A helical minibinder against cerebellin 10

The surface covered by the binder on cerebellin 10, from Kryptolebias marmoratus, had two parts: an N-terminal helix mixing charged and aliphatic side chains, and a largely hydrophobic patch of β-strands with a few charged residues nearby.

Target sequence: NQTAEIERLKKNEEVKRVALSAALTVKETSIFGPYNTLTHAVFKNVLTNVGNAYNGETGFFTAPVKGAYHFEVHILSPVGSGYTAGAALMKNGQRTFTAYESQTSNYQSSSNGVILVLEVGDRVSVSATPNSKIFDNQNNHSTFSGHLLFTM

Starting binder, 69 residues: SKEEEEIEKEILEVLKAQQKIKKAMEKVAKKQEKTDSEYKQRKYQQELFQLFAQYQHLQAKLEAAEKKQ

The predicted pose of the binder on its target:
């Protein structure tokens, strides 16, 4: 009957809370990069880690459930060096999307947001693109965030 | 009651529609993984965000229907 089918569908829709927000550095001014290759960046300053899916020591988010997730990367890069403000969101070591800016002006920023469908155990991380610098201090200028939209 | 059955029917229809959206999003995500075209990858991301917006609209309808109970 309708009641039984509703309960079955709602059981599959039970809200699981998974959320990550991390900044590049805890307190000190830090510049990550430049490197000549795509290079893993550990966002060590864990601001939110609901569901404990993110490891601030390794820089990896590991999907605890199959689902659709929304991720964002926001990058601030330092002034005047010919370096870029580029970071790639990585899924299991594969580039999915890149936040990128290559202005020669003062501080420059880039960002991107994506929806990813992840399987249990899929890993998401951020890598600096070649010839990019990523800046942060105690003001959380460069961040990596994400959250579960719904399970699948 | 008759009114309770109509509310449950509305809820069930919304939940089923949400399942169809999830299946569609899974298909679009797989298509995105198979292509190397930056144009197509951007197009598929636009589709994913549009499908999620439809899901959110249905979530609002679900909440409204549940308030009638």
């Amino acid at each position: 009957n309708q009641t039984a089918e509703i309960e079955r569908l709602k059981k599959n829709e039970e809200v699981k809370r998974v959320a990550l927000s991390a900044a590049l550095t805890v307190k000190e001014t830090s510049i990550f990069g430049p490197y000549n290759t795509l290079t893993h960046a550990v966002f060590k300053n864990v601001l939110t880690n609901v569901g404990n899916a993110y490891n601030g020591e390794t820089g990896f988010f590991t999907a605890p459930v199959k689902g659709a997730y929304h991720f964002e990367v926001h990058i601030l890069s330092p002034v005047g060096s010919g370096y870029t403000a580029g970071a790639a969101l990585m899924k299991n070591g594969q580039r999915t999307f890149t936040a990128y800016e290559s202005q020669t002006s003062n501080y420059q920023s880039s960002s991107n947001g994506v929806i990813l469908v992840l399987e249990v155990g899929d890993r998401v991380s951020v890598s600096a693109t070649p010839n990019s610098k990523i800046f942060d201090n105690q003001n959380n200028h460069s961040t990596f965030s994400g959250h579960l939209l719904f399970t699948m | 009651s008759k009114e309770e059955e109509e509310i449950e029917k509305e809820i069930l229809e919304v939940l089923k529609a949400q399942q169809k959206i999830k299946k569609a999003m899974e298909k679009v995500a797989k298509k995105q993984e198979k292509t190397d075209s930056e144009y197509k990858q951007r197009k598929y991301q636009q589709e994913l965000f549009q499908l999620f917006a439809q899901y959110q609209h249905l979530q609002a309808k679900l909440e409204a229907a549940e308030k009638k109970q």

All structures and binding effects described here were computed, and none was measured. The binder's first helix ran along the target helix and continued across the strands, while its second lay mainly against the strands, around target Ile115 and Phe150. Each mutant was made from, and compared with, the best design so far, called the parent.

With E8K+Q32D, the predicted verdict for binding was severe impairment. In the binder's first helix, Glu8 had hydrogen-bonded to target Thr3 and rested against target Ile6, whereas Gln32 had no lasting partner. The mutant could not be placed reliably on the target, so no new contacts explained the loss.

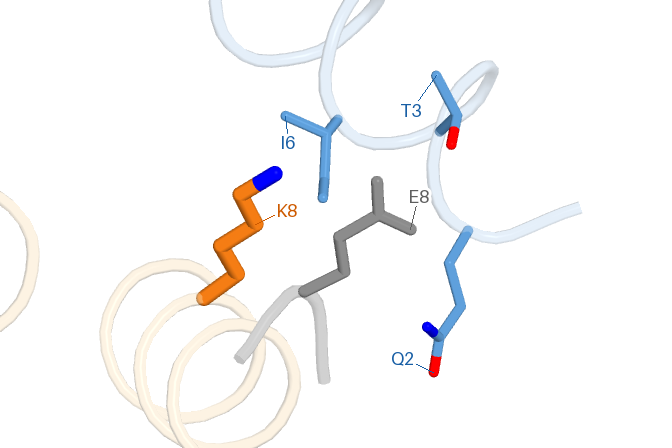
E8K, overlaid on the parent's pose, near target Gln2, Thr3 and Ile6, with the old side chain gray, the new one orange and target residues blue. Each close-up shows one of several predicted models, with close polar atoms joined by dashes; some don't hold up in repeat predictions, and the text doesn't count them.

Carrying E26M+A29L, the binder was predicted to attach much less firmly. Its Met26 reached target Phe150 and Met152 but gave up a salt bridge to target Lys66, and its Leu29 stayed against target Val117. Binder Glu33 also lost its bridge to target Lys91, suggesting that added hydrophobic bulk did not compensate for the lost charge pairs.

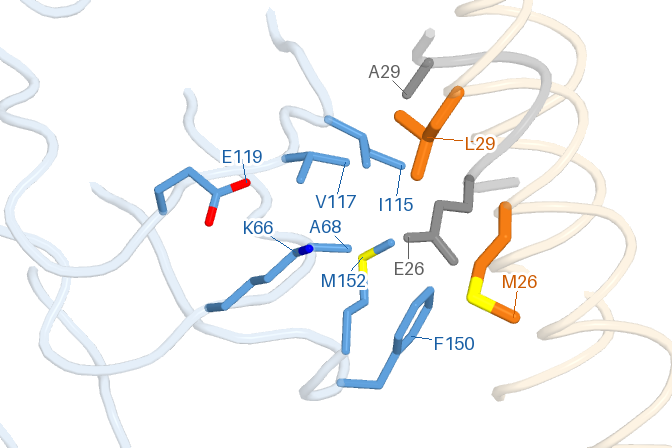
E26M+A29L near target Lys66, Val117, Phe150 and Met152.

For E5Y+K22I, the model expected binding to fall steeply. Binder Tyr5 kept the backbone hydrogen bond to target Gln2. Binder Ile22 still touched target Phe150, but without lysine's amino group it could neither pair with target Glu13 nor bond to the backbone of target Thr151, which seemed the likelier cause.

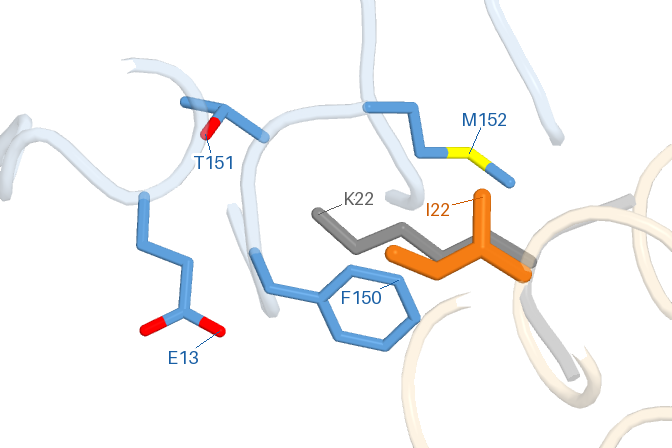
K22I among target Glu13, Phe150, Thr151 and Met152.

The E8K+Q41A mutant was predicted to bind about as strongly as the parent, which was retained. Binder Lys8 preserved the contacts with target Thr3 and Ile6, and binder Ala41 gave up only a glancing contact with target Thr96. This tolerance of Lys8 implicated Q32D in the earlier loss.

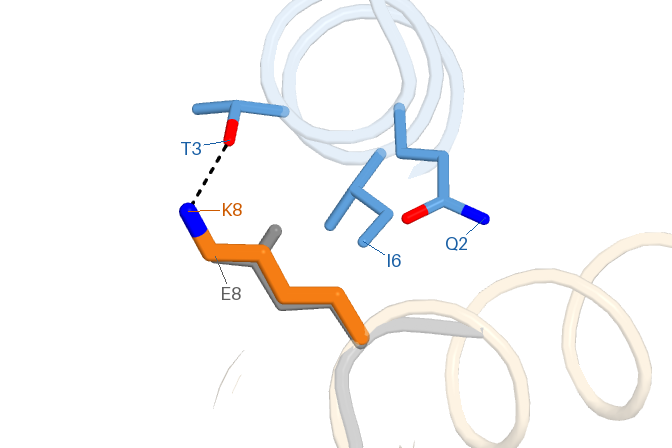
E8K beside target Gln2, Thr3 and Ile6.

When F52A+Q56F was introduced, the computed verdict was improvement, and this mutant became the parent. On the binder's second helix, Phe52 had covered target Ile115, Leu149 and Phe150, of which alanine kept only the last. One turn along, Phe56 replaced an unengaged glutamine and met target Leu149 and Phe150. The ring may have fitted this hydrophobic patch better from its new position, although neither change was tested alone.

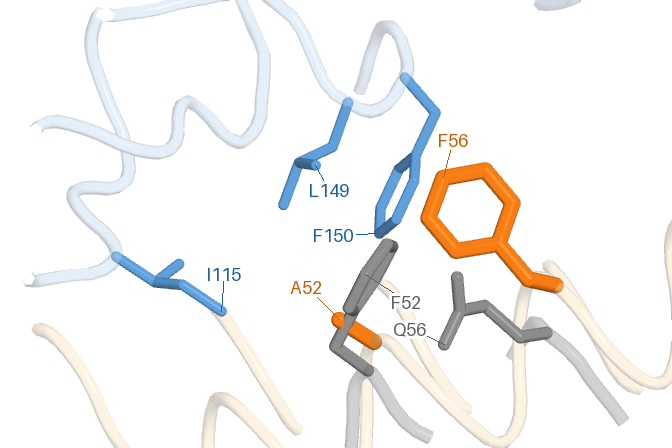
F52A+Q56F over target Ile115, Leu149 and Phe150.

With K16R+F49Y, the binder was expected to attach with about equal firmness, and neither change was kept. Its Tyr49 added hydrogen bonds to target His70 and the backbone of target Val114, while its Arg16 lost the salt bridge to target Glu5. The effects may have cancelled, or both may have been small.

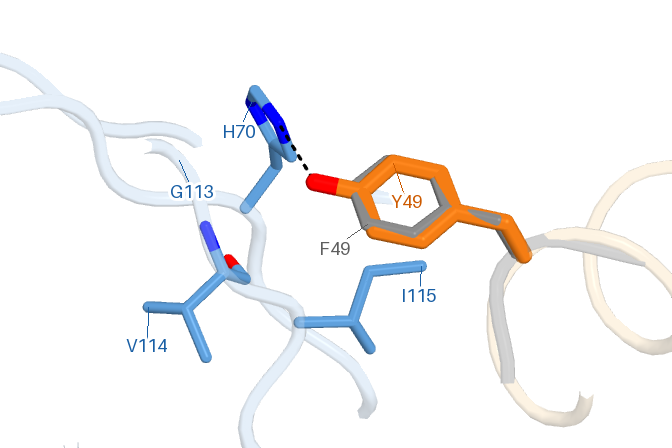
F49Y near target His70, Val114 and Ile115.

For L12F+A52R, modelled binding fell. Binder Phe12 kept leucine's contacts along the target helix and added target Leu9, while binder Arg52 left target Phe150 for Ile115 and Leu149. Placing a charge on that nonpolar surface could have been costly, as could fitting a larger ring against the helix.

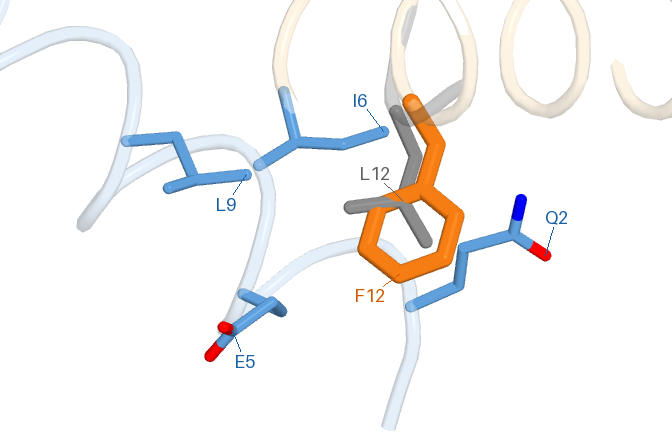
L12F against target Gln2, Glu5, Ile6 and Leu9.

The Q18M+Q59R mutant was predicted to bind more strongly and became the parent. Neither glutamine had held a stable contact. Binder Met18 now lay against target Glu13, and binder Arg59, from the other helix, formed a salt bridge with that glutamate and a hydrogen bond to its backbone. Enclosing it more fully plausibly explained the gain, though the credit could not be divided.

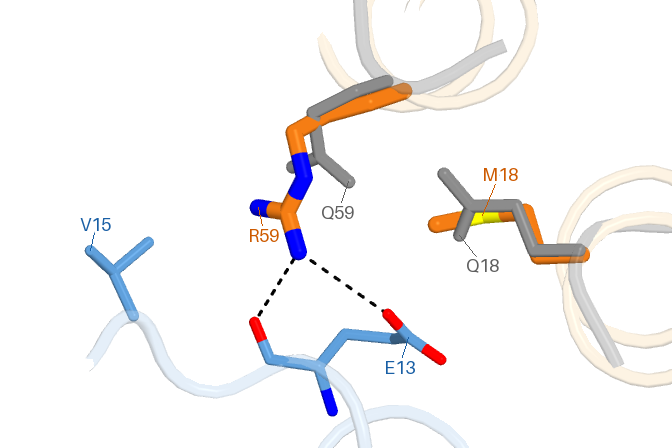
Q18M+Q59R around target Glu13 and Val15.

With E8K+V14N, the predicted verdict was essentially no change, and the parent stood. Binder Lys8 again engaged target Thr3 and Ile6, so the sign of its charge appeared unimportant. Binder position 14 formed no persistent contact as either valine or asparagine.

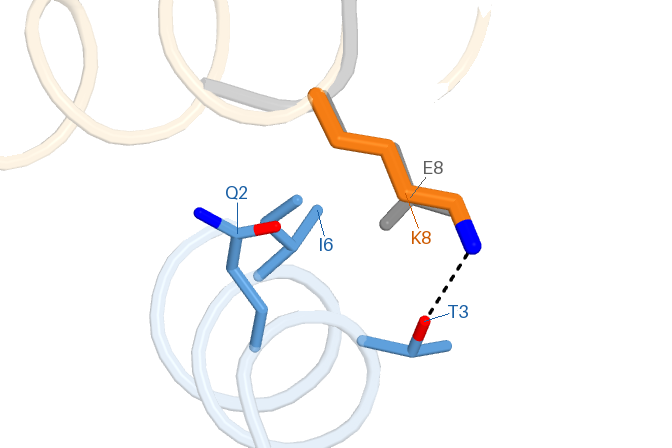
E8K facing target Gln2, Thr3 and Ile6.

Carrying A29L+Y55N, the binder attached far less firmly in the model. Its Asn55 lost tyrosine's hydrogen bond to target Glu13 and contact with target Phe150, and binder Gln19 and Lys22 also released that glutamate. Binder Leu29 still met target Val117, but had now appeared in two large losses, so its bulk may have contributed.

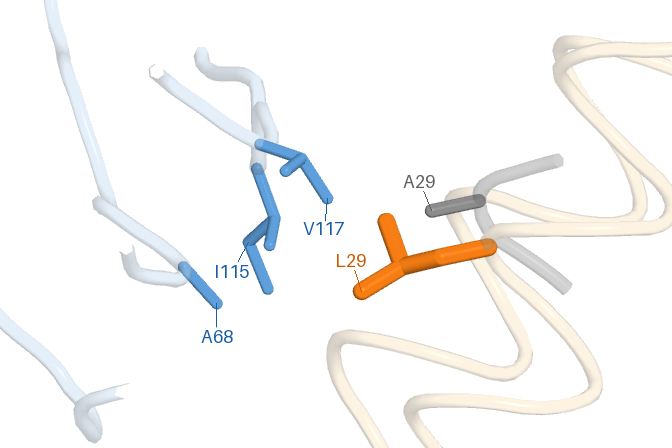
A29L near target Ala68, Ile115 and Val117.

For Q45D+E66R, binding was expected to fall. The shorter binder Asp45 only grazed target Val114 and lost glutamine's hydrogen bond to the backbone of target Ile115. Binder Arg66 put a positive charge beside target Lys10, where glutamate had formed a salt bridge. Either change could have accounted for the decline.

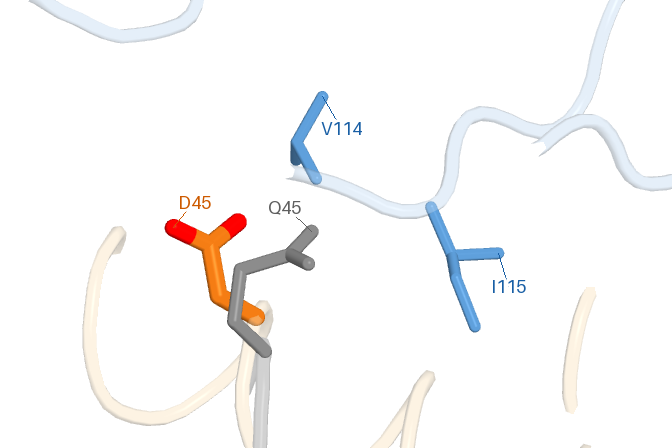
Q45D beside target Val114 and Ile115.

The K22E+E26K mutant was predicted to bind much less strongly. Binder Glu22 found a salt bridge to target Lys16 but sat near the like charge of target Glu13. Binder Lys26 took over the bond to the backbone of target Thr151, while the bridges to target Lys66 and Lys91 disappeared. Since the swap preserved net charge, placement apparently mattered.

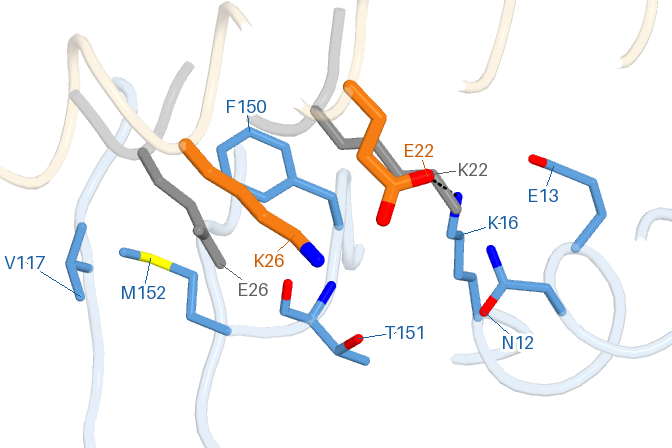
K22E+E26K among target Glu13, Lys16, Phe150 and Thr151.

When Q19H+A29M was introduced, the computed verdict was impairment. Binder His19 lost the hydrogen bond to target Glu13 and merely brushed target Leu9. Binder Met29 reached target Leu116 as well as Val117, but this wider contact either failed to compensate or brought crowding of its own.

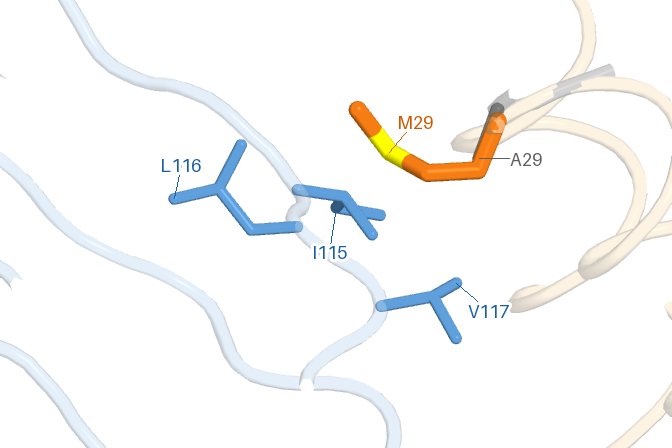
A29M against target Ile115, Leu116 and Val117.

With I11L+M18L, the binder was predicted to attach about as firmly, and the parent was kept. Its Leu11 had a looser hold on target Ile6, its Leu18 lay against target Glu13 as methionine had, and its Gln69 gained a hydrogen bond to target Lys10. Both mutated positions seemed to tolerate a similar hydrophobic residue.

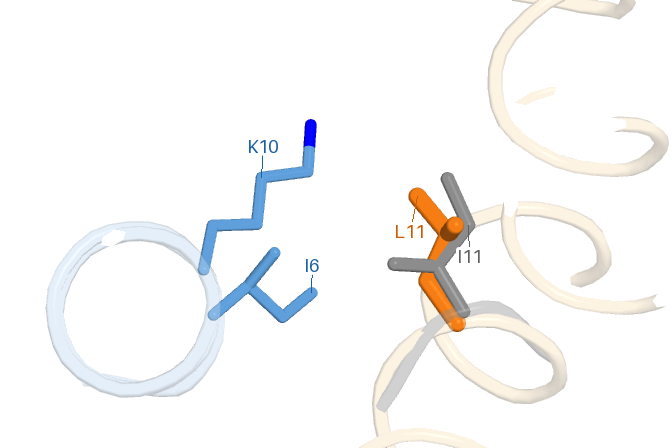
I11L near target Ile6 and Lys10.

For K22I+R59L, the model expected binding to fall sharply. Both salt bridges to target Glu13 vanished, together with hydrogen bonds to the target backbone at Asn12, Glu13 and Thr151. Binder Ile22 retained only target Met152, and binder Leu59 scarcely reached the glutamate. Aliphatic side chains apparently could not replace this polar network.

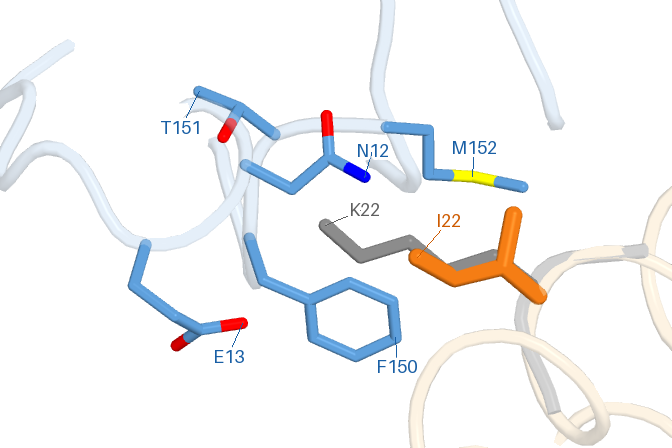
K22I near target Asn12, Glu13, Phe150, Thr151 and Met152.

The Y55L+R59L mutant was computed to bind far less strongly. Binder Leu55 still touched target Phe150 but had no hydroxyl for target Glu13, and binder Leu59 was disengaged. Binder Lys22, Met25 and Ala52 also parted from target Phe150, suggesting that the polar network helped to seat the neighbouring hydrophobic contacts.

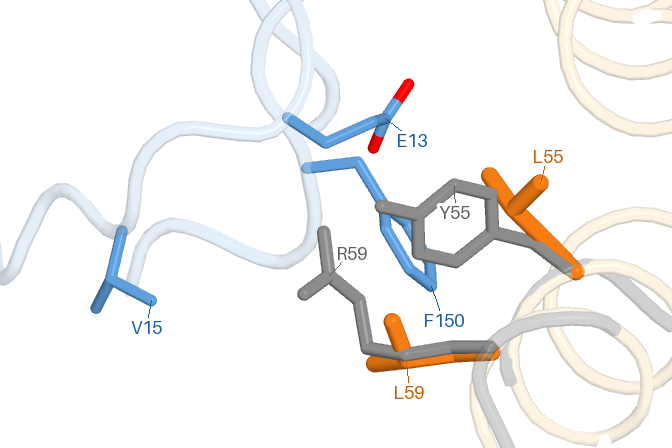
Y55L+R59L near target Glu13, Val15 and Phe150.

With L48V+F56V, the predicted verdict was impairment. Binder Val48 remained against target Ile115, but binder Val56 no longer reached target Leu149 or Phe150. This was consistent with a need for a large side chain at position 56, although shortening position 48 may also have counted.

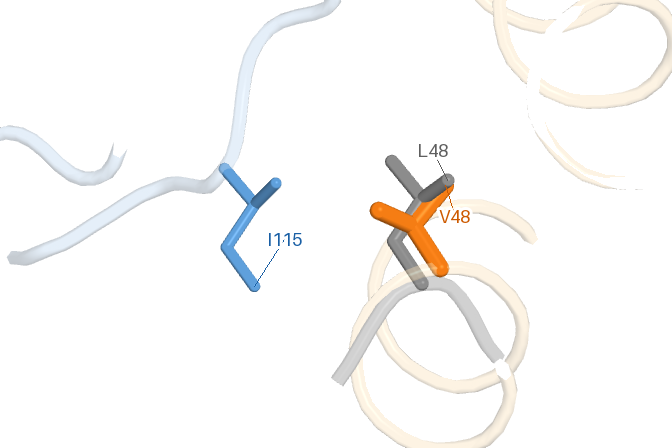
L48V beside target Ile115.

The best design overall carried F52A+Q56F and Q18M+Q59R. It was predicted to bind better than the starting binder, through a confidently modelled interface.

Final sequence: SKEEEEIEKEILEVLKAMQKIKKAMEKVAKKQEKTDSEYKQRKYQQELFQLAAQYFHLRAKLEAAEKKQ

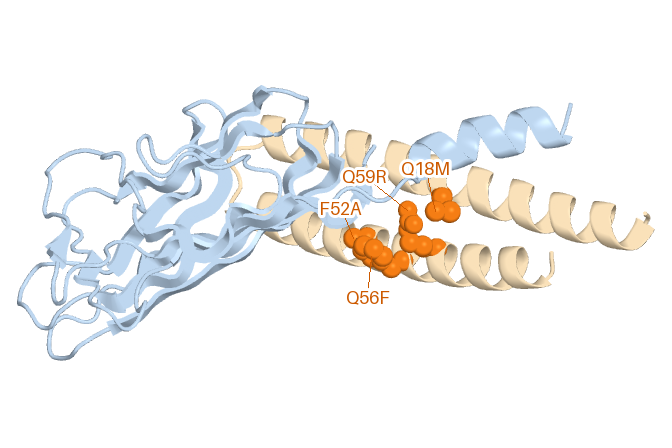
The whole final complex, with the target pale blue, the binder pale orange and the side chains from Q18M+F52A+Q56F+Q59R as orange spheres.

Taken together, the predictions favored a binder that surrounded target Glu13 and covered target Phe150. On the binder, this meant positive side chains at 22 and 59, hydrogen-bonding Gln19 and Tyr55, and methionine or leucine at 18. The target strands were best served by a binder with a small residue at 52 paired with an aromatic ring at 56, supported by Met25, Gln45, Leu48 and an aromatic residue at 49. Binder Ile11, Leu12 and Leu15 supplied aliphatic cover for the target helix, and binder Glu26, Glu33 and Glu66 matched target Lys66, Lys91 and Lys10, respectively.

The predictions disfavored binders that removed or reversed the paired charges, enlarged Ala29, shortened Tyr55 or Phe56, or placed arginine at 52 or aspartate at 32 or 45. Because every mutant combined two changes, these preferences remained inferences, with the most consistent support for preserving the polar contacts around target Glu13.